Side chains at the interface of a minibinder and a YopX domain protein

The starting design is a 68-residue minibinder that lays two helices against its target, a bacterial YopX protein domain-containing protein.

Target sequence: MNKNYVGTYGVIKKNGGIDLICSVNYEGGGLFASILKCIDENDEYLKVIIFGNCKKEDEKIAIIKKEGYEIIRKPKFDVGDRVRLIKYPDEIAIVRLIIWHEKNRRIFYILDVEGNKKRSNSWYYEDENKFEKIDG

Starting binder sequence: SRVMRRLERIYSDLWDIVDEVLVAMADAQDEGMSEEVKNRLEALFANTLILANIVGKIMGIVKREDEQ

Predicted starting complex, target first:
Amino acid sequence: MNKNYVGTYGVIKKNGGIDLICSVNYEGGGLFASILKCIDENDEYLKVIIFGNCKKEDEKIAIIKKEGYEIIRKPKFDVGDRVRLIKYPDEIAIVRLIIWHEKNRRIFYILDVEGNKKRSNSWYYEDENKFEKIDG
Amino acid sequence: SRVMRRLERIYSDLWDIVDEVLVAMADAQDEGMSEEVKNRLEALFANTLILANIVGKIMGIVKREDEQ
């Protein structure tokens, strides 16, 4: 059995619906608005975690049919990453949300600027390269 | 179908609204709007994002049924 989906990032396809979702370990209906990370698969189903709005410690898991999953590129950052705004290098921010813009097919981030007022442009498309990760 | 054409328009408009709300959130920060206004704009963003994804699902269902 080939595991071609494990380790990929994806979204629910536009034609994917609630009938493609087999189970979830949480309450709430955010699955089709979320980026997913596939962590296991069998012949028909994928086991995915919600990526981009949860810390790893709060993992929300879903089982979905493979046919409803569309692979996207891997996001460059994780929720909770500390980043520096290139235009304002003294301002440190935390990645708060990671969202797939389905119409434009782009990843964008919402940042939470620590210790300062939020900047006028607190969200950025990934491909604009406006901020970078800070490693300790 | 005419239903699909209307849904395509609604879908595109909702994503345009998502984009505009993101700009409004940034502008509210720049203008020093109250925390209540900023929180309401965040809620607007979240709800509009959900609506855009719901319409996408409906469009997918319609397309699947038309292929039957």

All structures here are predicted, and each mutation's effect is inferred from the modelled interface rather than measured.

Along the binder's first helix, Y11, S12, W15, D16 and D19 meet a polar stretch of the target, H101 to K103. Farther on, binder L22 rests on target F108 and W123, and binder Q29 reaches target K117, K118 and S120. The second helix sets F45 and L49 on a hydrophobic patch around target I99, and N53 and K57 against target F32. Each mutant is made from, and compared with, the best design so far, initially the starting design.

Binder F45 covers target I99, F108 and I110, while binder K57 leans on target F32. What do F45S and K57R do?

Result: Computed binding goes down sharply, and the binder cannot be placed reliably. Arginine keeps the charge of lysine, so the likelier cause is small, polar serine leaving the hydrophobic patch bare.

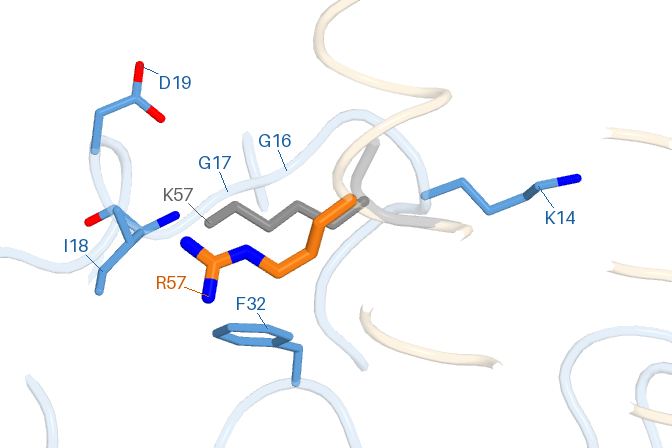
K57R overlaid on the earlier pose near target I18, D19 and F32, with the old side chain gray, the new one orange and target residues blue. Dashes in these pictures mark polar contacts in a single prediction; the text counts only contacts that most of the models share.

Binder D19 hydrogen-bonds to target H101, and binder A26 only grazes target N121. How does a mutant with D19Q and A26L compare?

Result: Predicted affinity is about the same, in a different pose. Q19 hydrogen-bonds to target H101 and the backbone of E102 and K103, while L26 lies against target F108, W123 and Y125. These contacts bring no net gain, and neither mutation is kept.

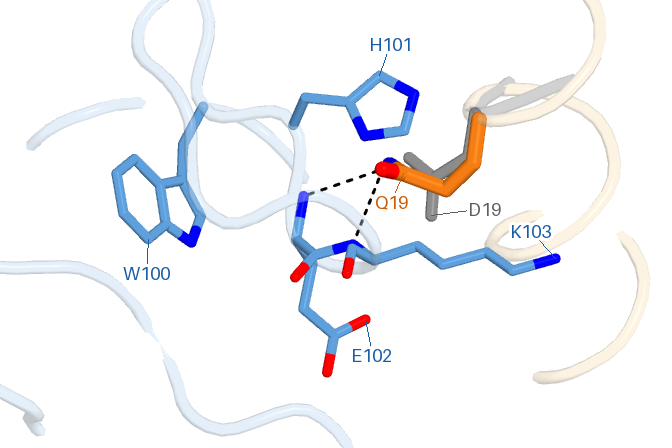
D19Q beside target W100 to K103, with the old binder overlaid on the new pose.

Binder Y11 touches target K14 and hydrogen-bonds to target E102, and binder L22 sits on target F108 and W123. What follows from Y11H with L22E?

Result: This mutant is expected to be a weaker binder, and its position is uncertain. A carboxylate probably suits the two aromatic rings poorly, though the shorter histidine may also contribute.

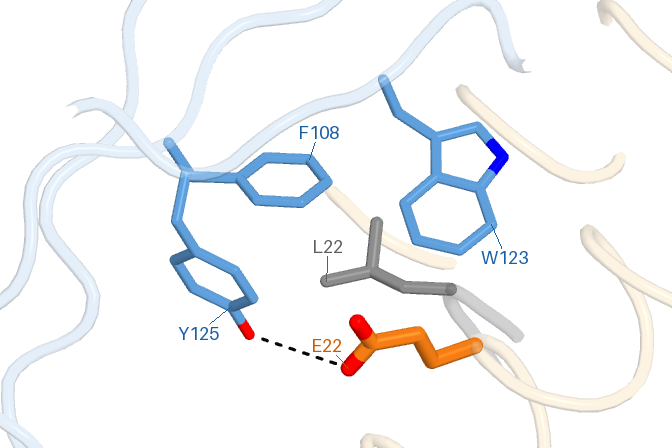
L22E with target F108, W123 and Y125.

Suppose that leucine on target F108 and W123 becomes serine, L22S, while R64K replaces an arginine that forms a salt bridge with the target's own D19. What then?

Result: The pair is predicted to destabilize the complex greatly, leaving no dependable pose. Lysine could still pair with an acid, so suspicion falls on the loss of leucine's hydrophobic bulk.

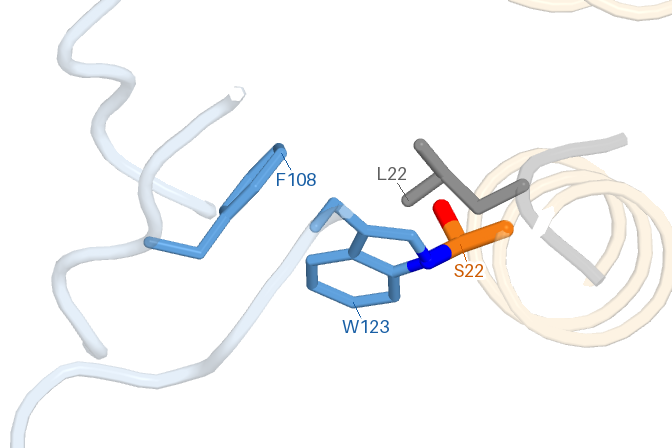
L22S with target F108 and W123.

Binder K57 lies on target F32, and binder R64 pairs with target D19. How do K57E and R64H fare?

Result: Computed binding holds about level, and the mutations are set aside. In a shifted pose, E57 still meets target F32 and H64 hydrogen-bonds to target D19, though binder Y11 and L49 each lose a contact. Neither positive charge appears essential.

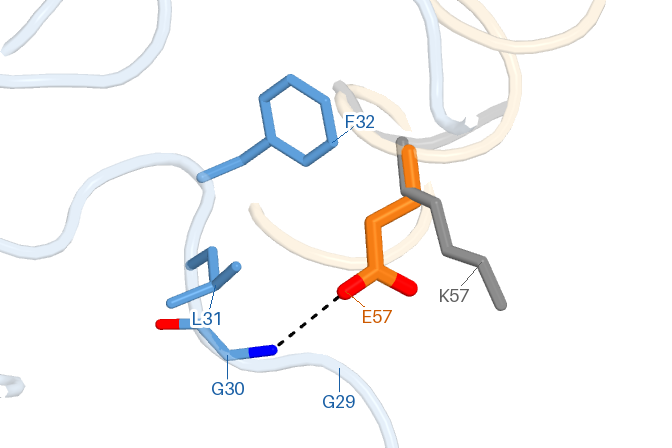
K57E near target G29 to F32, with the old binder overlaid on the new pose.

Binder S12 hydrogen-bonds to target K103, whereas binder D30 has no consistent partner. What comes of S12Y and D30H?

Result: Predicted affinity hardly moves, so neither is kept. Y12 rests against target K103, and H30 hydrogen-bonds to target N121 and the backbone of K118 and S120. Losses elsewhere, including the salt bridge of binder R64, may offset these contacts.

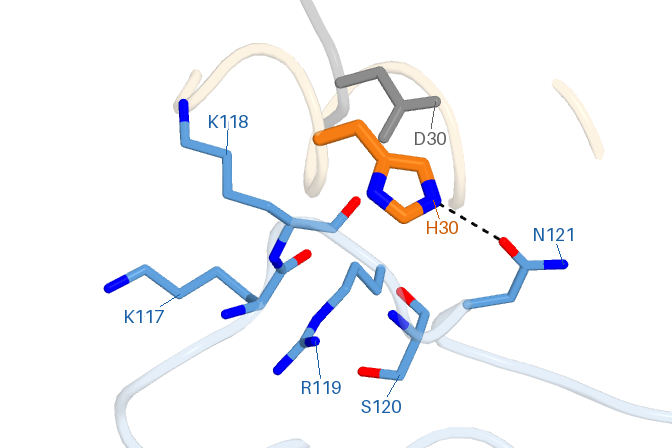
D30H beside target K117 to N121.

What if D30V changes that unengaged aspartate while F45D replaces the ring over target I99, F108 and I110?

Result: The mutations are predicted to impair binding severely, and no clear arrangement emerges. Burying a charge against hydrophobic side chains is costly, which makes F45D the more plausible cause.

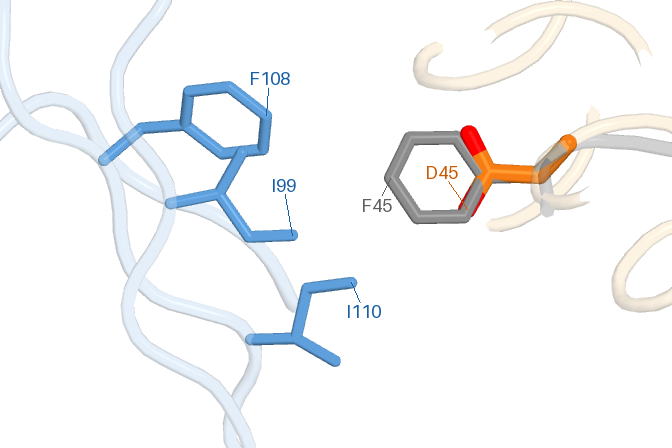
F45D overlaid on the earlier pose, with target I99, F108 and I110.

F45Y adds a hydroxyl to the ring on that same patch, and N53L replaces a binder asparagine touching target F32 and A33. Which way does this go?

Result: A far weaker binder is expected, with no trustworthy pose. The hydroxyl may lack room or a partner, or leucine may fit badly near target F32; the two effects cannot be separated.

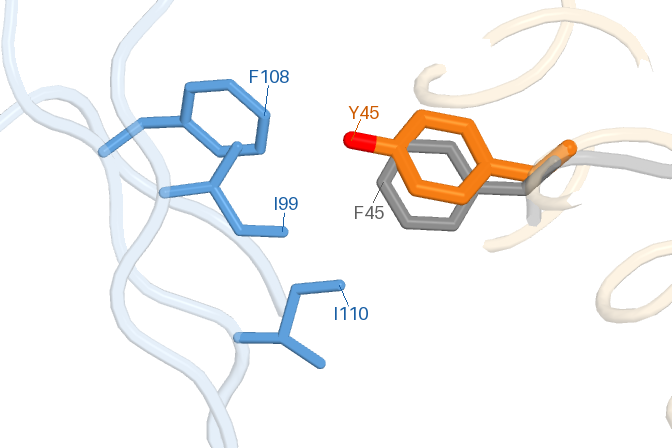
F45Y overlaid on the earlier pose, among target I99, F108 and I110.

Now F45V puts valine in place of the ring on target I99, F108 and I110, and K57F replaces the lysine on target F32. What is the effect?

Result: Computed binding is essentially unchanged, and the starting design stays. The pose shifts, V45 makes no lasting contact, F57 lies on target F32, and binder D19 gains hydrogen bonds to target N104 and Y125. These may compensate for the missing ring, so F45 is evidently not indispensable.

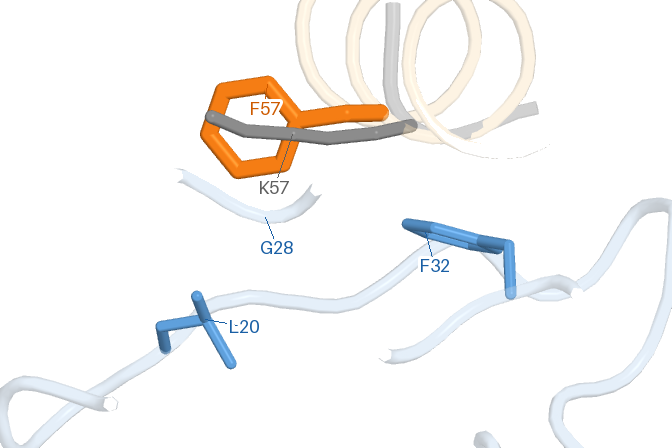
K57F near target L20, G28 and F32, with the old binder overlaid on the new pose.

Binder L22 contacts target F108 and W123, and binder R64 bridges to target D19. What about L22A with R64E?

Result: Predicted affinity decreases, and the binder's placement is unclear. Alanine probably covers too little of the aromatic surface, and glutamate may be repelled by the target's aspartate.

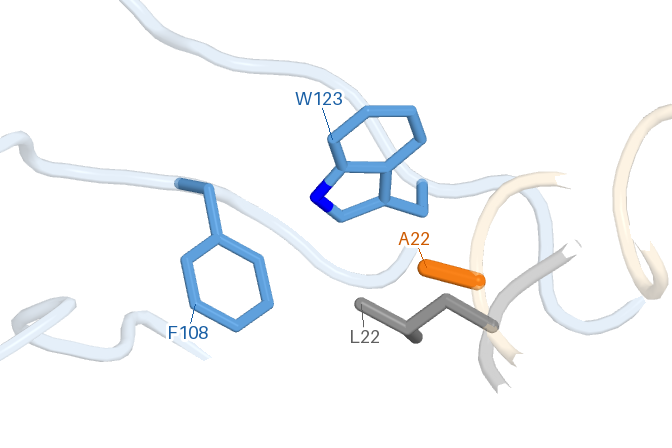
L22A with target F108 and W123.

L22F swaps the leucine on target F108 and W123 for an aromatic ring, and D30S changes an aspartate with no regular contact. How does the complex respond?

Result: Computed binding goes down steeply, without a settled pose. With glutamate, serine and alanine also appearing in losing mutants, position 22 may need leucine's shape as well as its hydrophobicity, although it never changes alone.

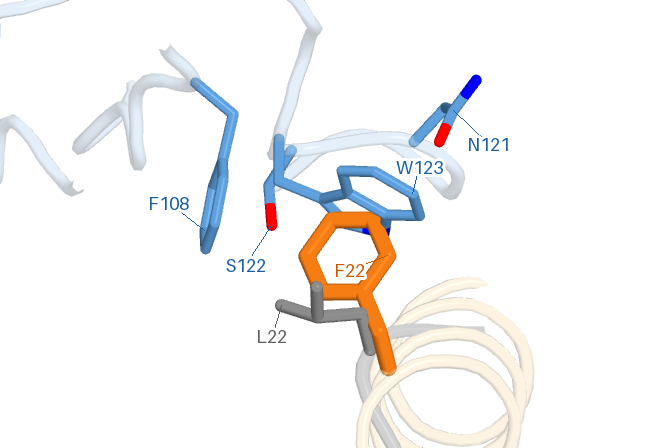
L22F overlaid on the earlier pose, near target F108, N121 and W123.

Binder Q29 lies along target K117, K118 and S120, and binder L49 touches target I99. Where do Q29V and L49T lead?

Result: They are predicted to destabilize the complex greatly, and no contacts can be assigned with confidence. Both new residues are shorter and branched at the beta carbon, which may cost both reach and helix stability.

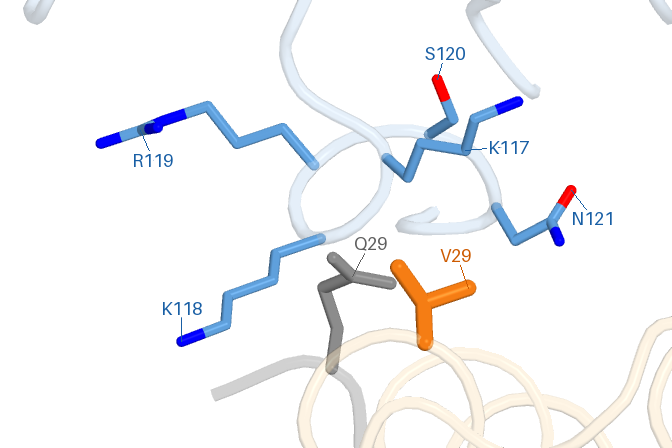
Q29V beside target K117 to N121.

Binder D19 hydrogen-bonds to target H101, while binder D30 has no firm contact. What happens with D19A and D30E?

Result: This is expected to be a much weaker binder, with an unresolved pose. Alanine's side chain cannot make the hydrogen bond that aspartate and glutamine both offer, a plausible cause, though D30E may share the blame.

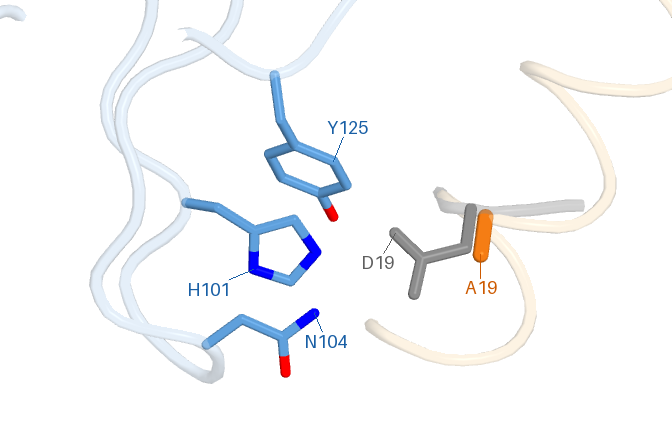
D19A overlaid on the earlier pose, with target H101, N104 and Y125.

Binder V23 just brushes target W123, and binder Q29 meets target K117, K118 and S120. How do V23L and Q29Y compare?

Result: Predicted affinity stays about where it was, and neither is carried forward. L23 still only skims target W123, while Y29 rests on target S120 and N121, apparently an even trade.

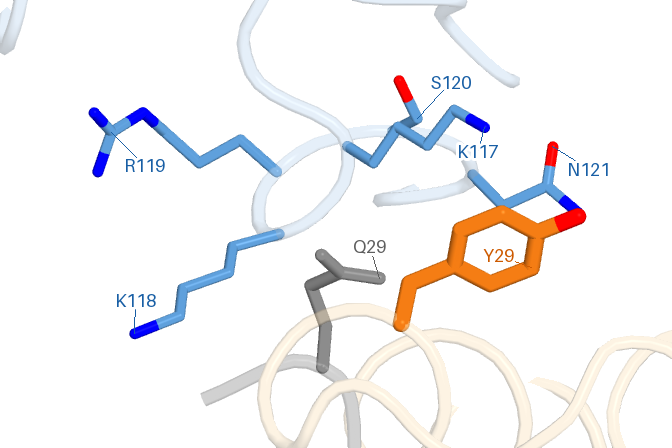
Q29Y beside target K117 to N121.

Binder A46 has no steady partner, and binder G56 makes only glancing contact with target K14 and E102. What do A46Q and G56S do?

Result: Computed binding goes up sharply, making this the best design so far. Q46 hydrogen-bonds to the target's N53, while S56 hydrogen-bonds to the backbone of target N15 and touches target F32. Binder E8 also gains a salt bridge with target K14, and binder L22 reaches target I110, though binder K57 leaves target F32. Giving two underused positions polar partners probably explains the gain, and both mutations are carried forward.

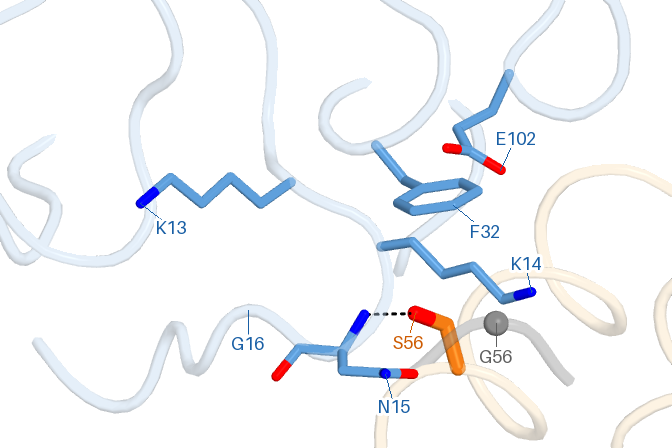
G56S near target K14, N15, F32 and E102.

In that design, binder I50 lies against target G28 and G29, and binder A52 scarcely reaches target F32. What follows from I50K and A52L?

Result: The pair is predicted to improve binding and joins the best design so far. K50 stays against target G29 and forms a salt bridge with target E27, while L52 still only grazes target F32. Binder D30 gains a backbone hydrogen bond with target K118, and binder S56 switches to the backbone of target K14. The new charge pair may help, but its share is unknown.

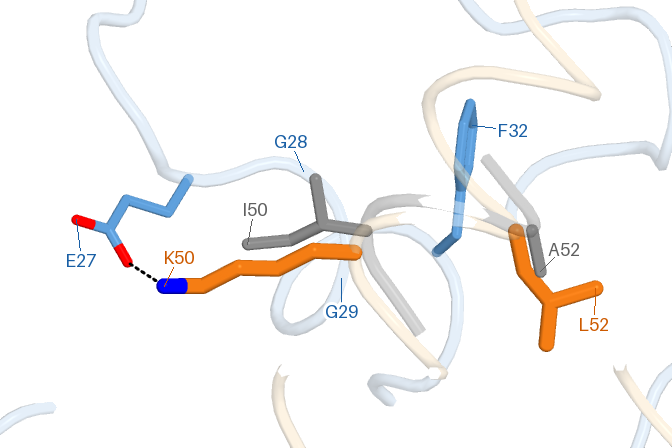
I50K and A52L with target E27, G28, G29 and F32.

Binder V23 now rests on target W123, and binder N53 on target G28 and F32. How do V23D and N53G fare?

Result: Predicted affinity increases, and both are kept. D23 hydrogen-bonds to target W123, G53 has little contact with target F32, and binder L49 gains contact with target I99. Aspartate may suit the tryptophan's ring NH, and glycine may let the second helix settle closer.

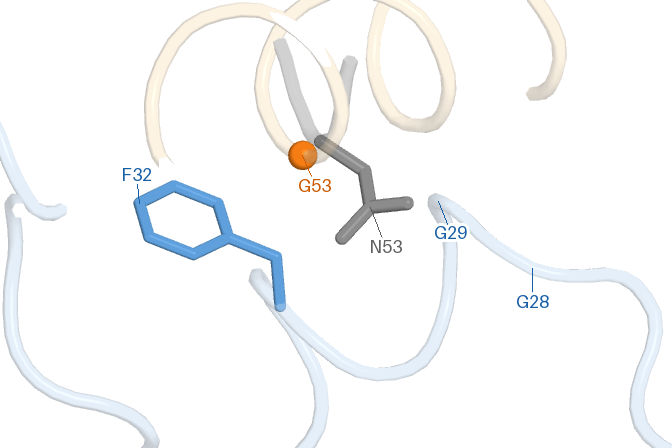
N53G with target G28, G29 and F32.

Binder Y11 touches target K14 and F32 and hydrogen-bonds to target E102, while binder W15 spans target H101 to K103. What comes of Y11W and W15H?

Result: The mutant is expected to be a weaker binder and is set aside. In a shifted pose, W11 hydrogen-bonds to the backbone of target K14 and H15 leans on that lysine. Binder E8 loses its salt bridge, and binder S12 its hydrogen bonds to target K103. The original rings probably hold this helix in register.

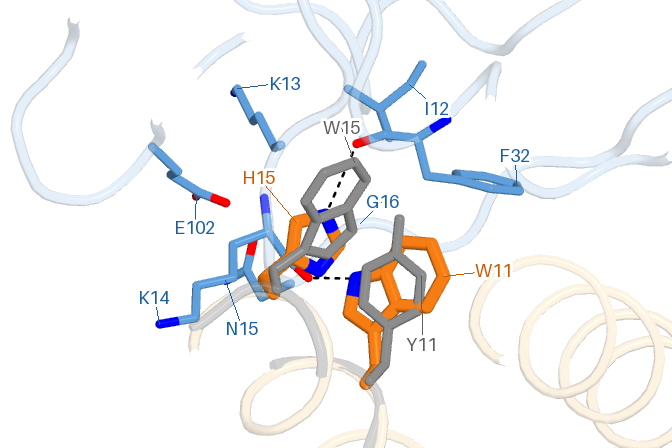
Y11W and W15H near target K14, F32 and E102, with the old binder overlaid on the new pose.

Binder W15 lies across target H101 to K103, and binder K57 now just brushes target I18. What about W15F with K57I?

Result: Computed binding goes down, and the pose is different. F15 meets target K14 and E102, while I57 finds no regular partner. Both smaller rings tried at position 15 end up against target K14, suggesting that covering the original stretch takes tryptophan's breadth.

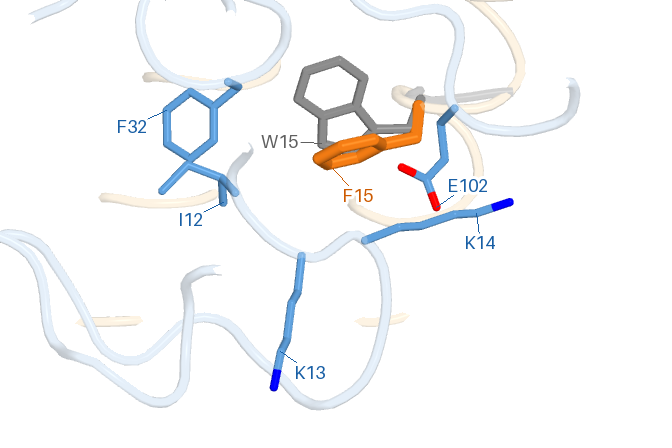
W15F near target K14, F32 and E102, with the old binder overlaid on the new pose.

The best design overall carries V23D, A46Q, I50K, A52L, N53G and G56S. Its interface is confidently modelled, and it is expected to be a far stronger binder than the starting design.

Final binder sequence: SRVMRRLERIYSDLWDIVDEVLDAMADAQDEGMSEEVKNRLEALFQNTLKLLGIVSKIMGIVKREDEQ

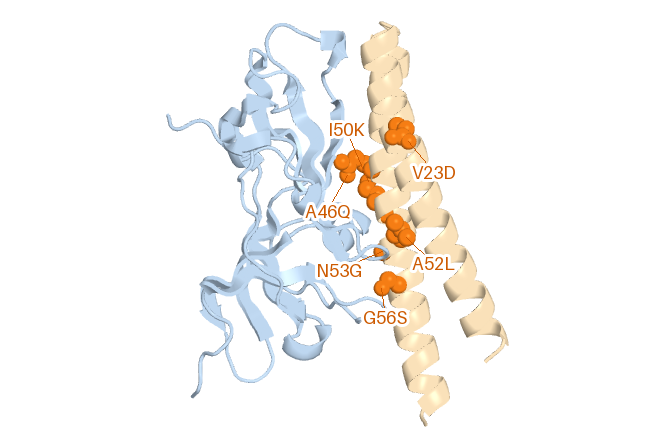
The whole final complex, with the target pale blue, the binder pale orange and side chains that differ from the start as orange spheres.

What, then, does this target want from a binder? Mutations come in pairs here, so preferences at single positions are inferences. On the first helix, the predictions favor tyrosine at 11 and tryptophan at 15 around target E102, a hydrogen-bonding side chain at 19 for target H101, leucine at 22 on target F108, I110 and W123, and aspartate at 23 for that same tryptophan. Binder E8, D16 and E42 supply acids for target K14, K103 and R96, respectively, though they are never varied.

On the second helix, the predictions favor phenylalanine at 45 and leucine at 49 over target I99, with polar glutamine at 46 reaching target N53. Lysine at 50, leucine at 52, glycine at 53 and serine at 56 suit the surface around target G29 and F32, while position 57 seems permissive.

The predictions disfavor replacing binder L22, putting a polar group at 45, shrinking the ring at 15, removing the hydrogen-bonding group at 19, and placing short, branched residues at 29 and 49 together. They favor keeping the hydrophobic contacts intact and adding polar partners around them.